The target was a phage tail assembly chaperone from Pseudomonas.

Target sequence: MKIYYNESTGYVTALTATILANLPSLEIPDLSDYLEQLNTGLVPRVVSGELVWETDRAAAWDMIRARRDELLVCADHALNIVYDEARIAQTDPDQERIRAIAEYRQALRDITLAADPAAVVWPQKPWI

Starting minibinder sequence: SLADQVRLRDRPPSPPMRAEMEKIRDLALAEARKEGREDEGVEVLFRDPLTDGTAYYAVRFLPDGTPEIAPPR

Folding the sequences together gives this model.
């Protein structure tokens, strides 16, 4: 079995037993071991003629976005509680809690601006 | 086979990925024909480095170039 990869980035693009003429390639001696590594979520890359396994940055961003969206839903529920409490008490809504929740939501929307999944800093919830 | 052993992609390939698949299809079928193996087709597992980290397209190219793409699971 051969892996074929992009020469400039090293990322593996194809796996086949077939020889593909004029493409950068590396022979893999143990297909089962290679597939096992793929199924753990690691990404194969060829660096200086050597197969290496890296954390999947795209999957890490997907997980970060999923967590962000979950926290945004929780923030919506926290905001609804602020308005419900004000209605029951027949008072104006607590403007400090509304501002804190709004700032928290903006910080959540901004986490995808980080250059790297490892650089993400999660804002603190203002309602616990 | 390979399709059963990996996580499969659940969306259509991007235009750049499709172009790469077609290039590899032509090279793979030419090699299989040269070796007298074209009747089996050629199985290729593709990874789109731009959009996919952990999922693949499992494709069998039939001798006429028709792609059989394994459905997502």
């Amino acid at each position: 079995m051969k892996i074929y990869y992009n020469e400039s980035t090293g990322y593996v693009t194809a796996l086949t037993a077939t020889i593909l003429a004029n493409l950068p390639s590396l022979e893999i001696p143990d297909l089962s071991d290679y597939l096992e590594q793929l199924n753990t979520g690691l990404v194969p890359r060829v660096v200086s003629g050597e197969l290496v396994w890296e954390t999947d940055r795209a999957a890490a961003w997907d997980m970060i976005r999923a967590r962000r969206d979950e926290l945004l839903v929780c923030a919506d529920h926290a905001l609804n509680i602020v308005y419900d409490e004000a209605r029951i008490a027949q008072t104006d809504p607590d403007q400090e809690r509304i501002r804190a929740i709004a700032e928290y939501r903006q910080a959540l929307r901004d986490i995808t601006l980080a250059a790297d999944p490892a650089a993400v800093v999660w804002p603190q919830k203002p309602w616990i | 086979s390979l399709a059963d052993q990996v996580r499969l992609r659940d969306r259509p390939p991007s235009p750049p990925m499709r172009a790469e698949m077609e290039k590899i299809r032509d090279l793979a079928l030419a090699e299989a024909r040269k070796e007298g193996r074209e009747d089996e087709g050629v199985e290729v597992l593709f990874r789109d480095p731009l959009t996919d980290g952990t999922a693949y397209y499992a494709v069998r190219f039939l001798p006429d170039g028709t792609p059989e793409i394994a459905p997502p699971r």

All structures and changes in binding described here were predicted computationally, and none was measured in the laboratory.

## Mutant 1: L45W/T54K

L45W/T54K left predicted binding essentially unchanged, so the starting design remained the current lead. In the binder's first strand, Trp45 kept the leucine's backbone hydrogen bond and packing with target Leu15, and also reached target Leu31. In a binder loop, Thr54 had rested against target Gly41, whereas Lys54 only grazed target Leu38 and Gly41. A gain at one site may have offset a loss at the other.

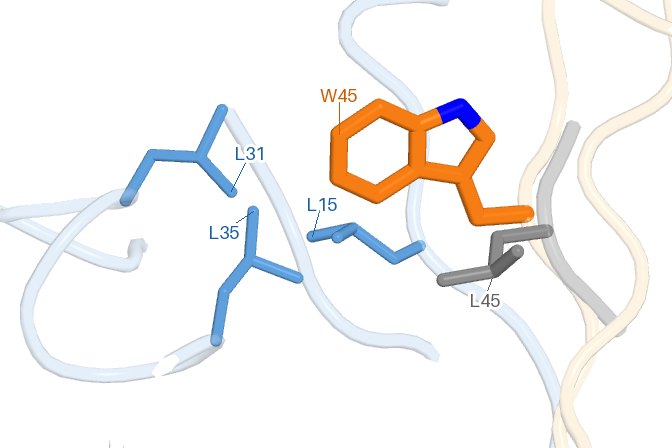
L45W beside target Leu15, Leu31 and Leu35, with the old side chain in gray, the new one in orange and target residues in blue. Each close-up shows one of several predicted models, with close polar atoms joined by dashes; the description keeps to bonds found in a majority of the models.

## Mutant 2: Q5Y/E31Q

Q5Y/E31Q was predicted to impair binding and was discarded. The binder's loop residue Gln5 had packed against target Leu35 and made a backbone hydrogen bond to target Asn39, while Glu31, in its first helix, lay against target Thr18 and Ile19. The mutant could not be placed reliably on the target, and the effects of the two substitutions could not be separated.

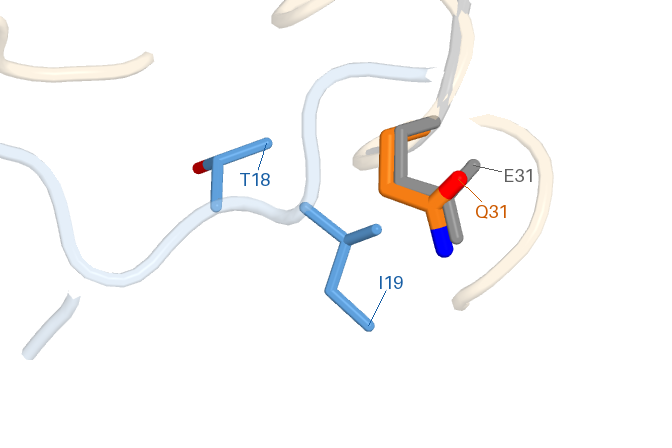
E31Q, superimposed on the earlier design's pose, with target Thr18 and Ile19.

## Mutant 3: L45T

With L45T, the modelled interaction became weaker. Binder Leu45 had both paired its backbone with target Leu15 and packed against it, but the position of Thr45 was uncertain. Threonine is shorter and partly polar, so it plausibly covered this hydrophobic patch less well than leucine or tryptophan. Leucine was retained.

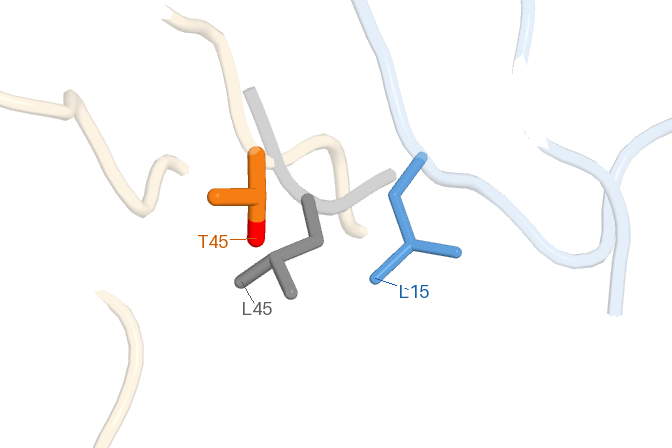
L45T next to target Leu15.

## Mutant 4: E43I

The E43I mutant was predicted to bind more weakly and was set aside. Glu43, in the binder's first strand, had formed a backbone hydrogen bond to target Thr16, and the mutant had no dependable binding geometry. Isoleucine can in principle make the same backbone bond, so the contacts did not explain the result.

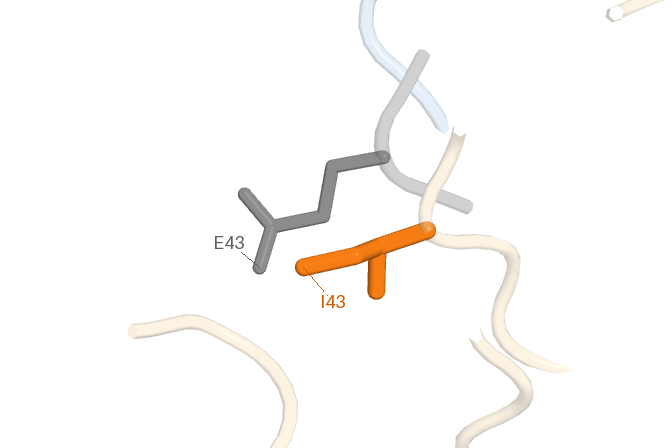
E43I, with no target residue near enough to be drawn.

## Mutant 5: V6N

V6N reduced predicted binding, and the current lead was kept. The binder's loop residue Val6 had only brushed target Leu35 and Asn39, and no trustworthy contacts could be assigned to Asn6. A polar amide may have been less suitable than valine beside the target's leucine, although such light contact offered little evidence.

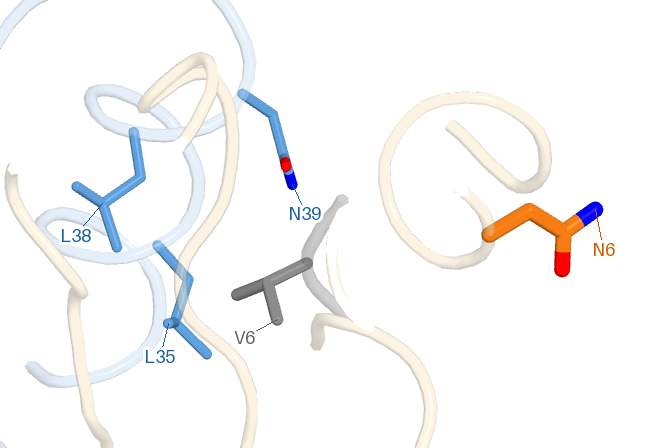
V6N, overlaid on the earlier design's pose, with target Leu35, Leu38 and Asn39.

## Mutant 6: V44E

Predicted binding was weaker with V44E, which was not carried forward. Val44, in the binder's first strand, had packed against target Thr16, whereas the mutant's placement was unresolved. Valine favors an extended backbone and is easily buried, so a charged glutamate may have compromised both the strand and its packing.

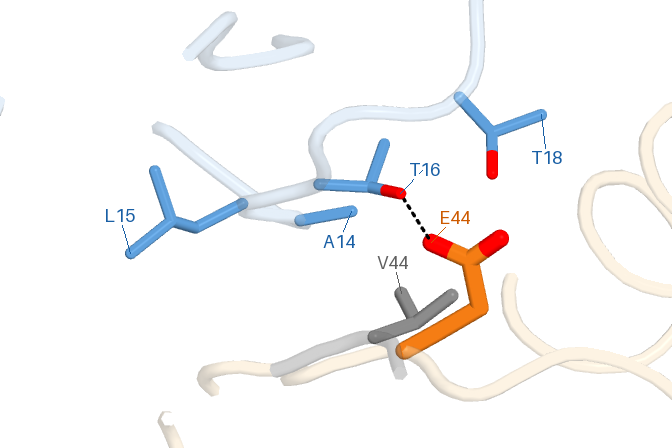
V44E with target Ala14, Leu15, Thr16 and Thr18.

## Mutant 7: I24L

I24L weakened the modelled interaction and was dropped. Ile24, in the binder's first helix, had made a hydrophobic contact with target Leu20, but no reliable arrangement emerged for the mutant. Since isoleucine and leucine share a size and differ in branching, the result suggested that shape mattered here as well as hydrophobicity.

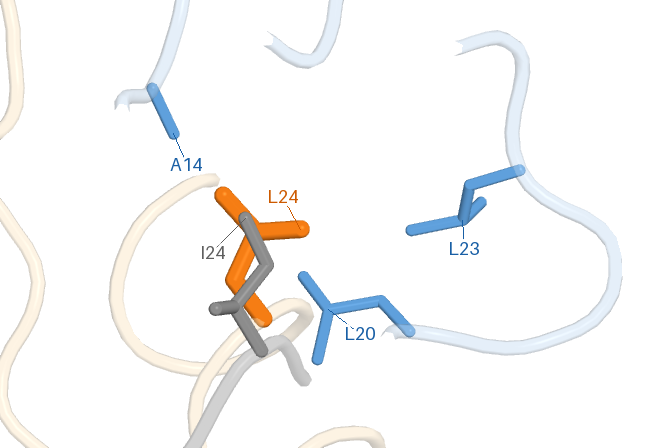
I24L with target Ala14, Leu20 and Leu23.

## Mutant 8: Q5V/V6Y

The double mutant Q5V/V6Y was predicted to bind more weakly than the current lead and did not replace it. Both binder loop residues had faced target Leu35 and Asn39, Gln5 through packing and a backbone hydrogen bond, and Val6 only loosely. The new contacts were uncertain. Shortening one side chain or enlarging its neighbor might have spoiled the fit against this target helix.

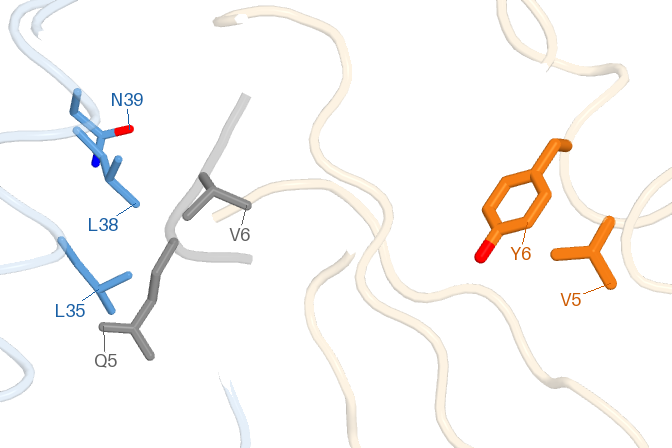
Q5V/V6Y, placed on the earlier design's pose, with target Leu35, Leu38 and Asn39.

## Mutant 9: L27G/E43A

For L27G/E43A, predicted binding was reduced, and neither substitution was kept. Binder Leu27 had packed from the first helix onto target Leu23, and binder Glu43 had made the strand's backbone bond to target Thr16. The mutant could not be positioned with confidence. Glycine removes a hydrophobic side chain and tends to destabilize helices, but the substitution in the strand could also have contributed.

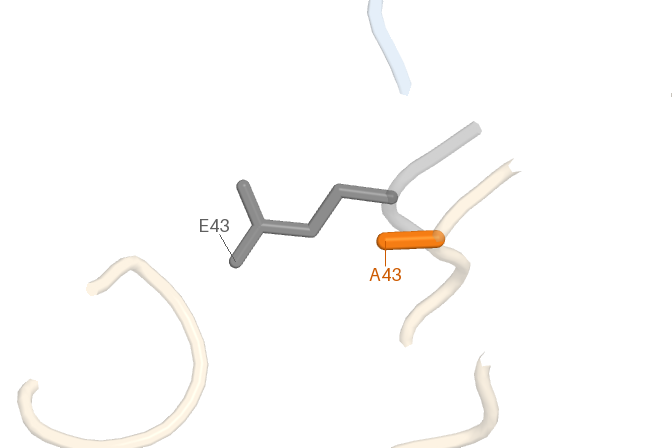
E43A, with no target residue within drawing distance.

## Mutant 10: G41P/G53P

G41P/G53P was predicted to improve binding and became the current lead. Both sites lay in binder loops, and position 41 made no steady target contact before or after. Gly53 had only skimmed target Val43 and Asp56, whereas Pro53 packed against target Met63, although binder Thr54 lost its contact with target Gly41. The added nonpolar surface may have helped, as may stiffer loops, but neither proline was tested alone.

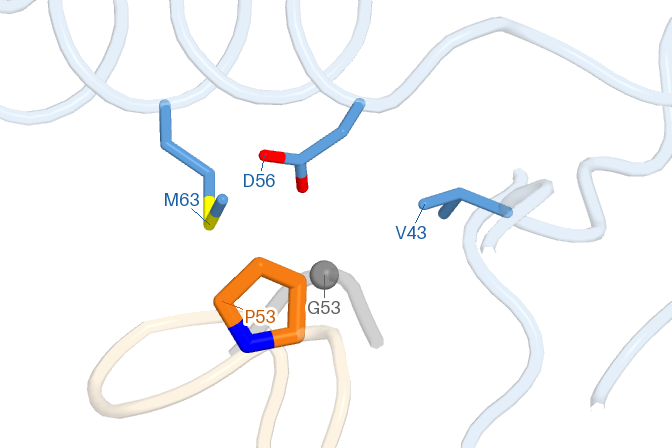
G53P with target Val43, Asp56 and Met63.

## Mutant 11: R47Y

R47Y made the modelled interaction weaker and was rejected. In the current lead, Arg47 of the binder's first strand packed against target Thr13, paired with its backbone, and hydrogen-bonded to the backbone of target Val12. Where Tyr47 sat was unclear. A rigid aromatic ring may have fitted poorly in a space that accommodated the flexible arginine.

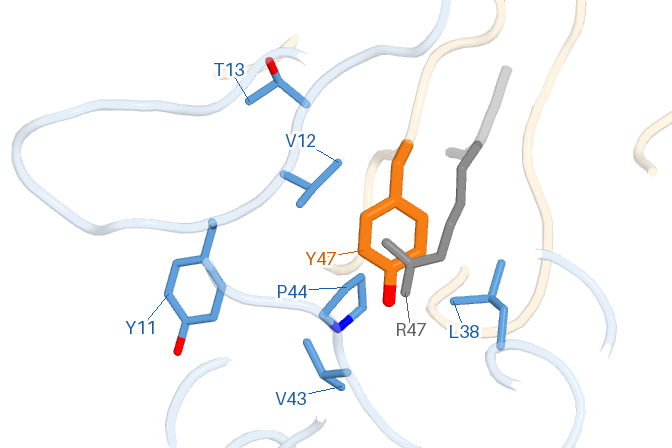
R47Y among target Tyr11, Val12, Thr13, Leu38, Val43 and Pro44.

## Mutant 12: L45Y/R47W

Together, the substitutions L45Y/R47W were predicted to impair binding, and the current lead stood. Binder Leu45 and Arg47 had joined the strand to target Leu15 and Thr13, respectively, through backbone bonds and packing. No well-defined complex was obtained for the mutant. The earlier tolerance of Trp45 and intolerance of Tyr47 pointed toward the ring at position 47, without excluding an effect of Tyr45.

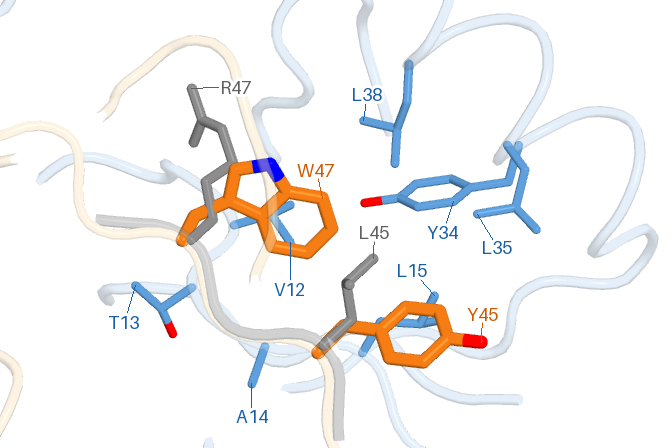
L45Y/R47W, superimposed on the earlier design's pose, with target Val12 to Leu15, Tyr34, Leu35 and Leu38.

## Mutant 13: L2F

Predicted binding was about the same with L2F, which was not adopted. Near the binder's N-terminus, Leu2 had packed against target Leu31, and Phe2 met target Met1 instead. Elsewhere, binder Pro53 gained a contact with target Asp56, while binder Glu31 lost one with target Ile19. The substitution appeared to exchange contacts of similar value.

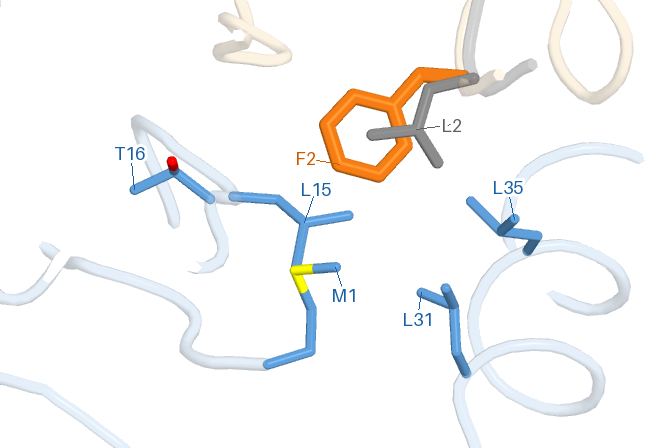
L2F with target Met1, Leu15, Thr16, Leu31 and Leu35.

## Mutant 14: Y56P

The Y56P mutant was predicted to bind more tightly and took over as the current lead. The binder's loop residue Tyr56 had packed against target Leu38, whereas Pro56 had no persistent target contact. However, binder Val6 now packed against that leucine, binder Arg7 made a backbone hydrogen bond to target Asn39, and binder Arg47 reached target Pro44. Removing the large ring, or constraining the loop, may have let these other segments settle closer.

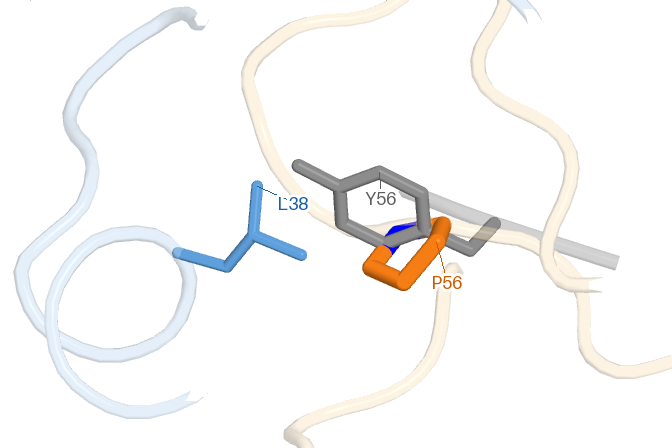
Y56P beside target Leu38.

## Mutant 15: A28K/P53V

A28K/P53V greatly reduced predicted binding and was discarded. Ala28, in the binder's first helix, had lain at the edge of contact with target Thr18 and Leu20, as had binder Pro53 with target Asp56 and Ala59. The mutant had no reliable placement. These slight contacts did not account for so large a loss, although a crowded lysine or a loosened loop was conceivable.

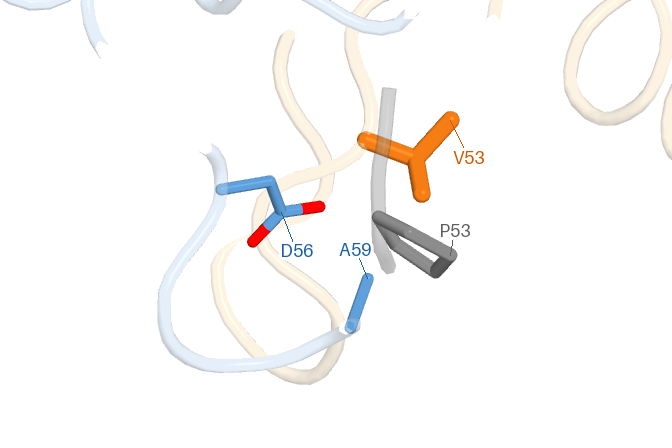
P53V, overlaid on the earlier design's pose, with target Asp56 and Ala59.

## Mutant 16: R7P/V42I

The modelled interaction grew weaker with R7P/V42I, so the pair was not retained. In the binder's N-terminal loop, Pro7 lost the arginine's backbone bond to target Asn39, Gln5 lost its own, and Val6 shifted from target Leu38 to Leu35. In the strand, Ile42 only grazed target Thr18, against which valine had packed. Binder Glu20 gained packing and a hydrogen bond with target Thr13. Proline restricts the backbone and lacks an amide hydrogen, which may have disrupted the loop, but its effect was not isolated.

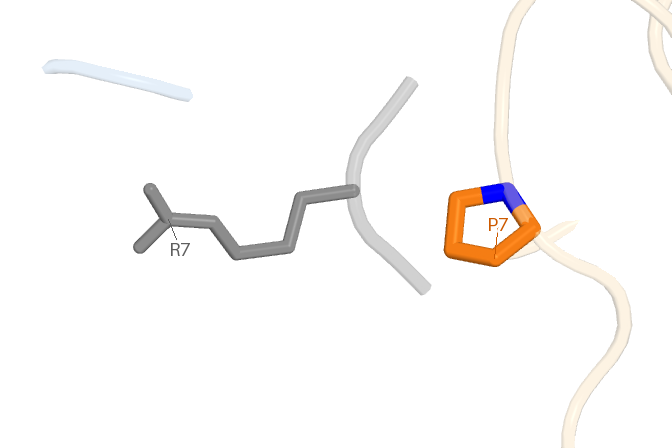
R7P, with the old binder laid onto the new pose and no target residue close enough to show.

## Mutant 17: R47L

R47L improved predicted binding and was incorporated into the current lead. Binder Leu47 gave up the arginine's hydrogen bond to the backbone of target Val12 but preserved strand pairing with target Thr13. Where arginine had packed only against target Pro44, leucine packed against target Val12, Thr13, Leu38 and Pro44. This largely nonpolar pocket seemed to suit a compact aliphatic side chain better than a charged or aromatic one.

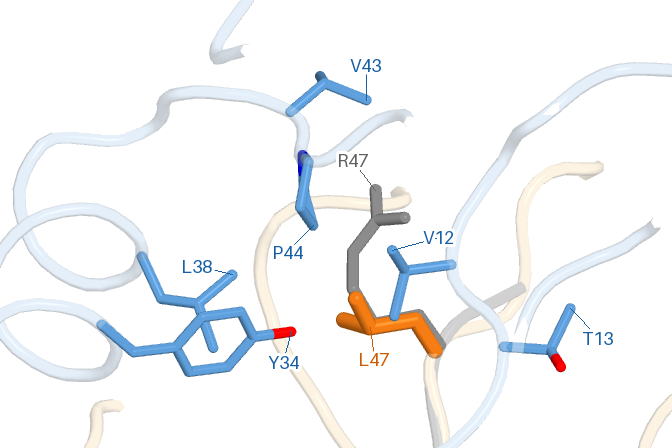
R47L among target Val12, Thr13, Tyr34, Leu38, Val43 and Pro44.

## Mutant 18: T54L

With T54L, predicted binding was weaker, and threonine was kept. In the current lead, the binder's loop residue Thr54 lay against target Gly41, Leu42 and Val43, but Leu54 retained only the glycine contact. The smaller threonine probably followed this stretch of the target more closely than leucine could.

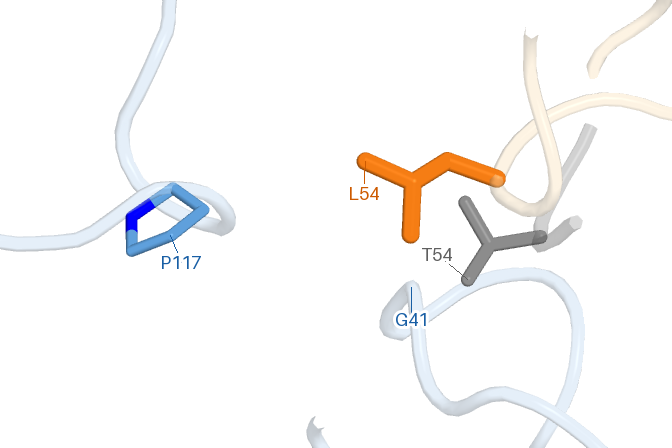
T54L, with the old binder laid onto the new pose, beside target Gly41 and Pro117.

## Mutant 19: Q5R/A55H

Q5R/A55H strengthened the modelled interaction and became the current lead. Binder Arg5 preserved the glutamine's packing against target Leu35 and its backbone bond to target Asn39, and added a hydrogen bond to target Ser32. Binder loop position 55 had no steady target contact as either residue, although neighboring Pro56 now packed against target Leu38. Arginine's longer reach offered a plausible explanation, but an indirect contribution from His55 could not be excluded.

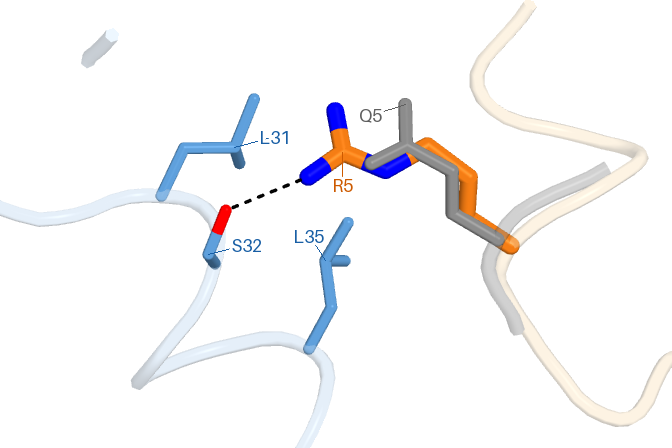
Q5R with target Leu31, Ser32 and Leu35.

## The final design and the target's preferences

Mutant 19 was the best design overall, carrying Q5R/G41P/R47L/G53P/A55H/Y56P. It was predicted to bind far more tightly than the starting design, and its interface was modelled with confidence.

Final sequence: SLADRVRLRDRPPSPPMRAEMEKIRDLALAEARKEGREDEPVEVLFLDPLTDPTHPYAVRFLPDGTPEIAPPR

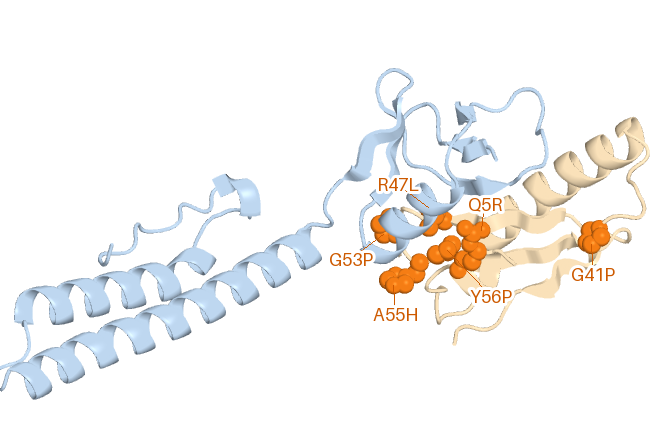
The whole final complex, with the target in pale blue, the binder in pale orange and side chains that differ from the start as orange spheres.

The predictions favored an interface built on binder strand residues 43 to 47, hydrogen-bonded through the backbone to the target strand from Thr13 to Thr16. Within the binder strand, they favored glutamate at 43 for reasons that remained unclear, valine at 44, and a sizeable hydrophobic residue at 45. The clearest preference was for leucine at 47, facing target Val12, Leu38 and Pro44. Binder Phe46 and Pro49 also packed against this region but were never varied.

Around the strand, the favored designs kept binder Ile24 and Leu27 against target Leu20 and Leu23. Their N-terminal loop met the target helix with a long hydrogen-bond donor at 5, valine at 6, and backbone bonds from 5 and 7 to target Asn39. In the other binder loops, the predictions favored a small threonine at 54 and proline at 56, with prolines at 41 and 53 supported only as a pair.

The binder substitutions that the predictions argued against were aromatic rings at 47, a short polar residue at 45, a negative charge at 44, isoleucine at 43, asparagine at 6, and leucine at 24 or 54. Proline at 7 and, most strongly, A28K/P53V were also disfavored, although only in double mutants. Overall, the modelled target favored closely fitting aliphatic side chains and intact backbone hydrogen bonds over added bulk.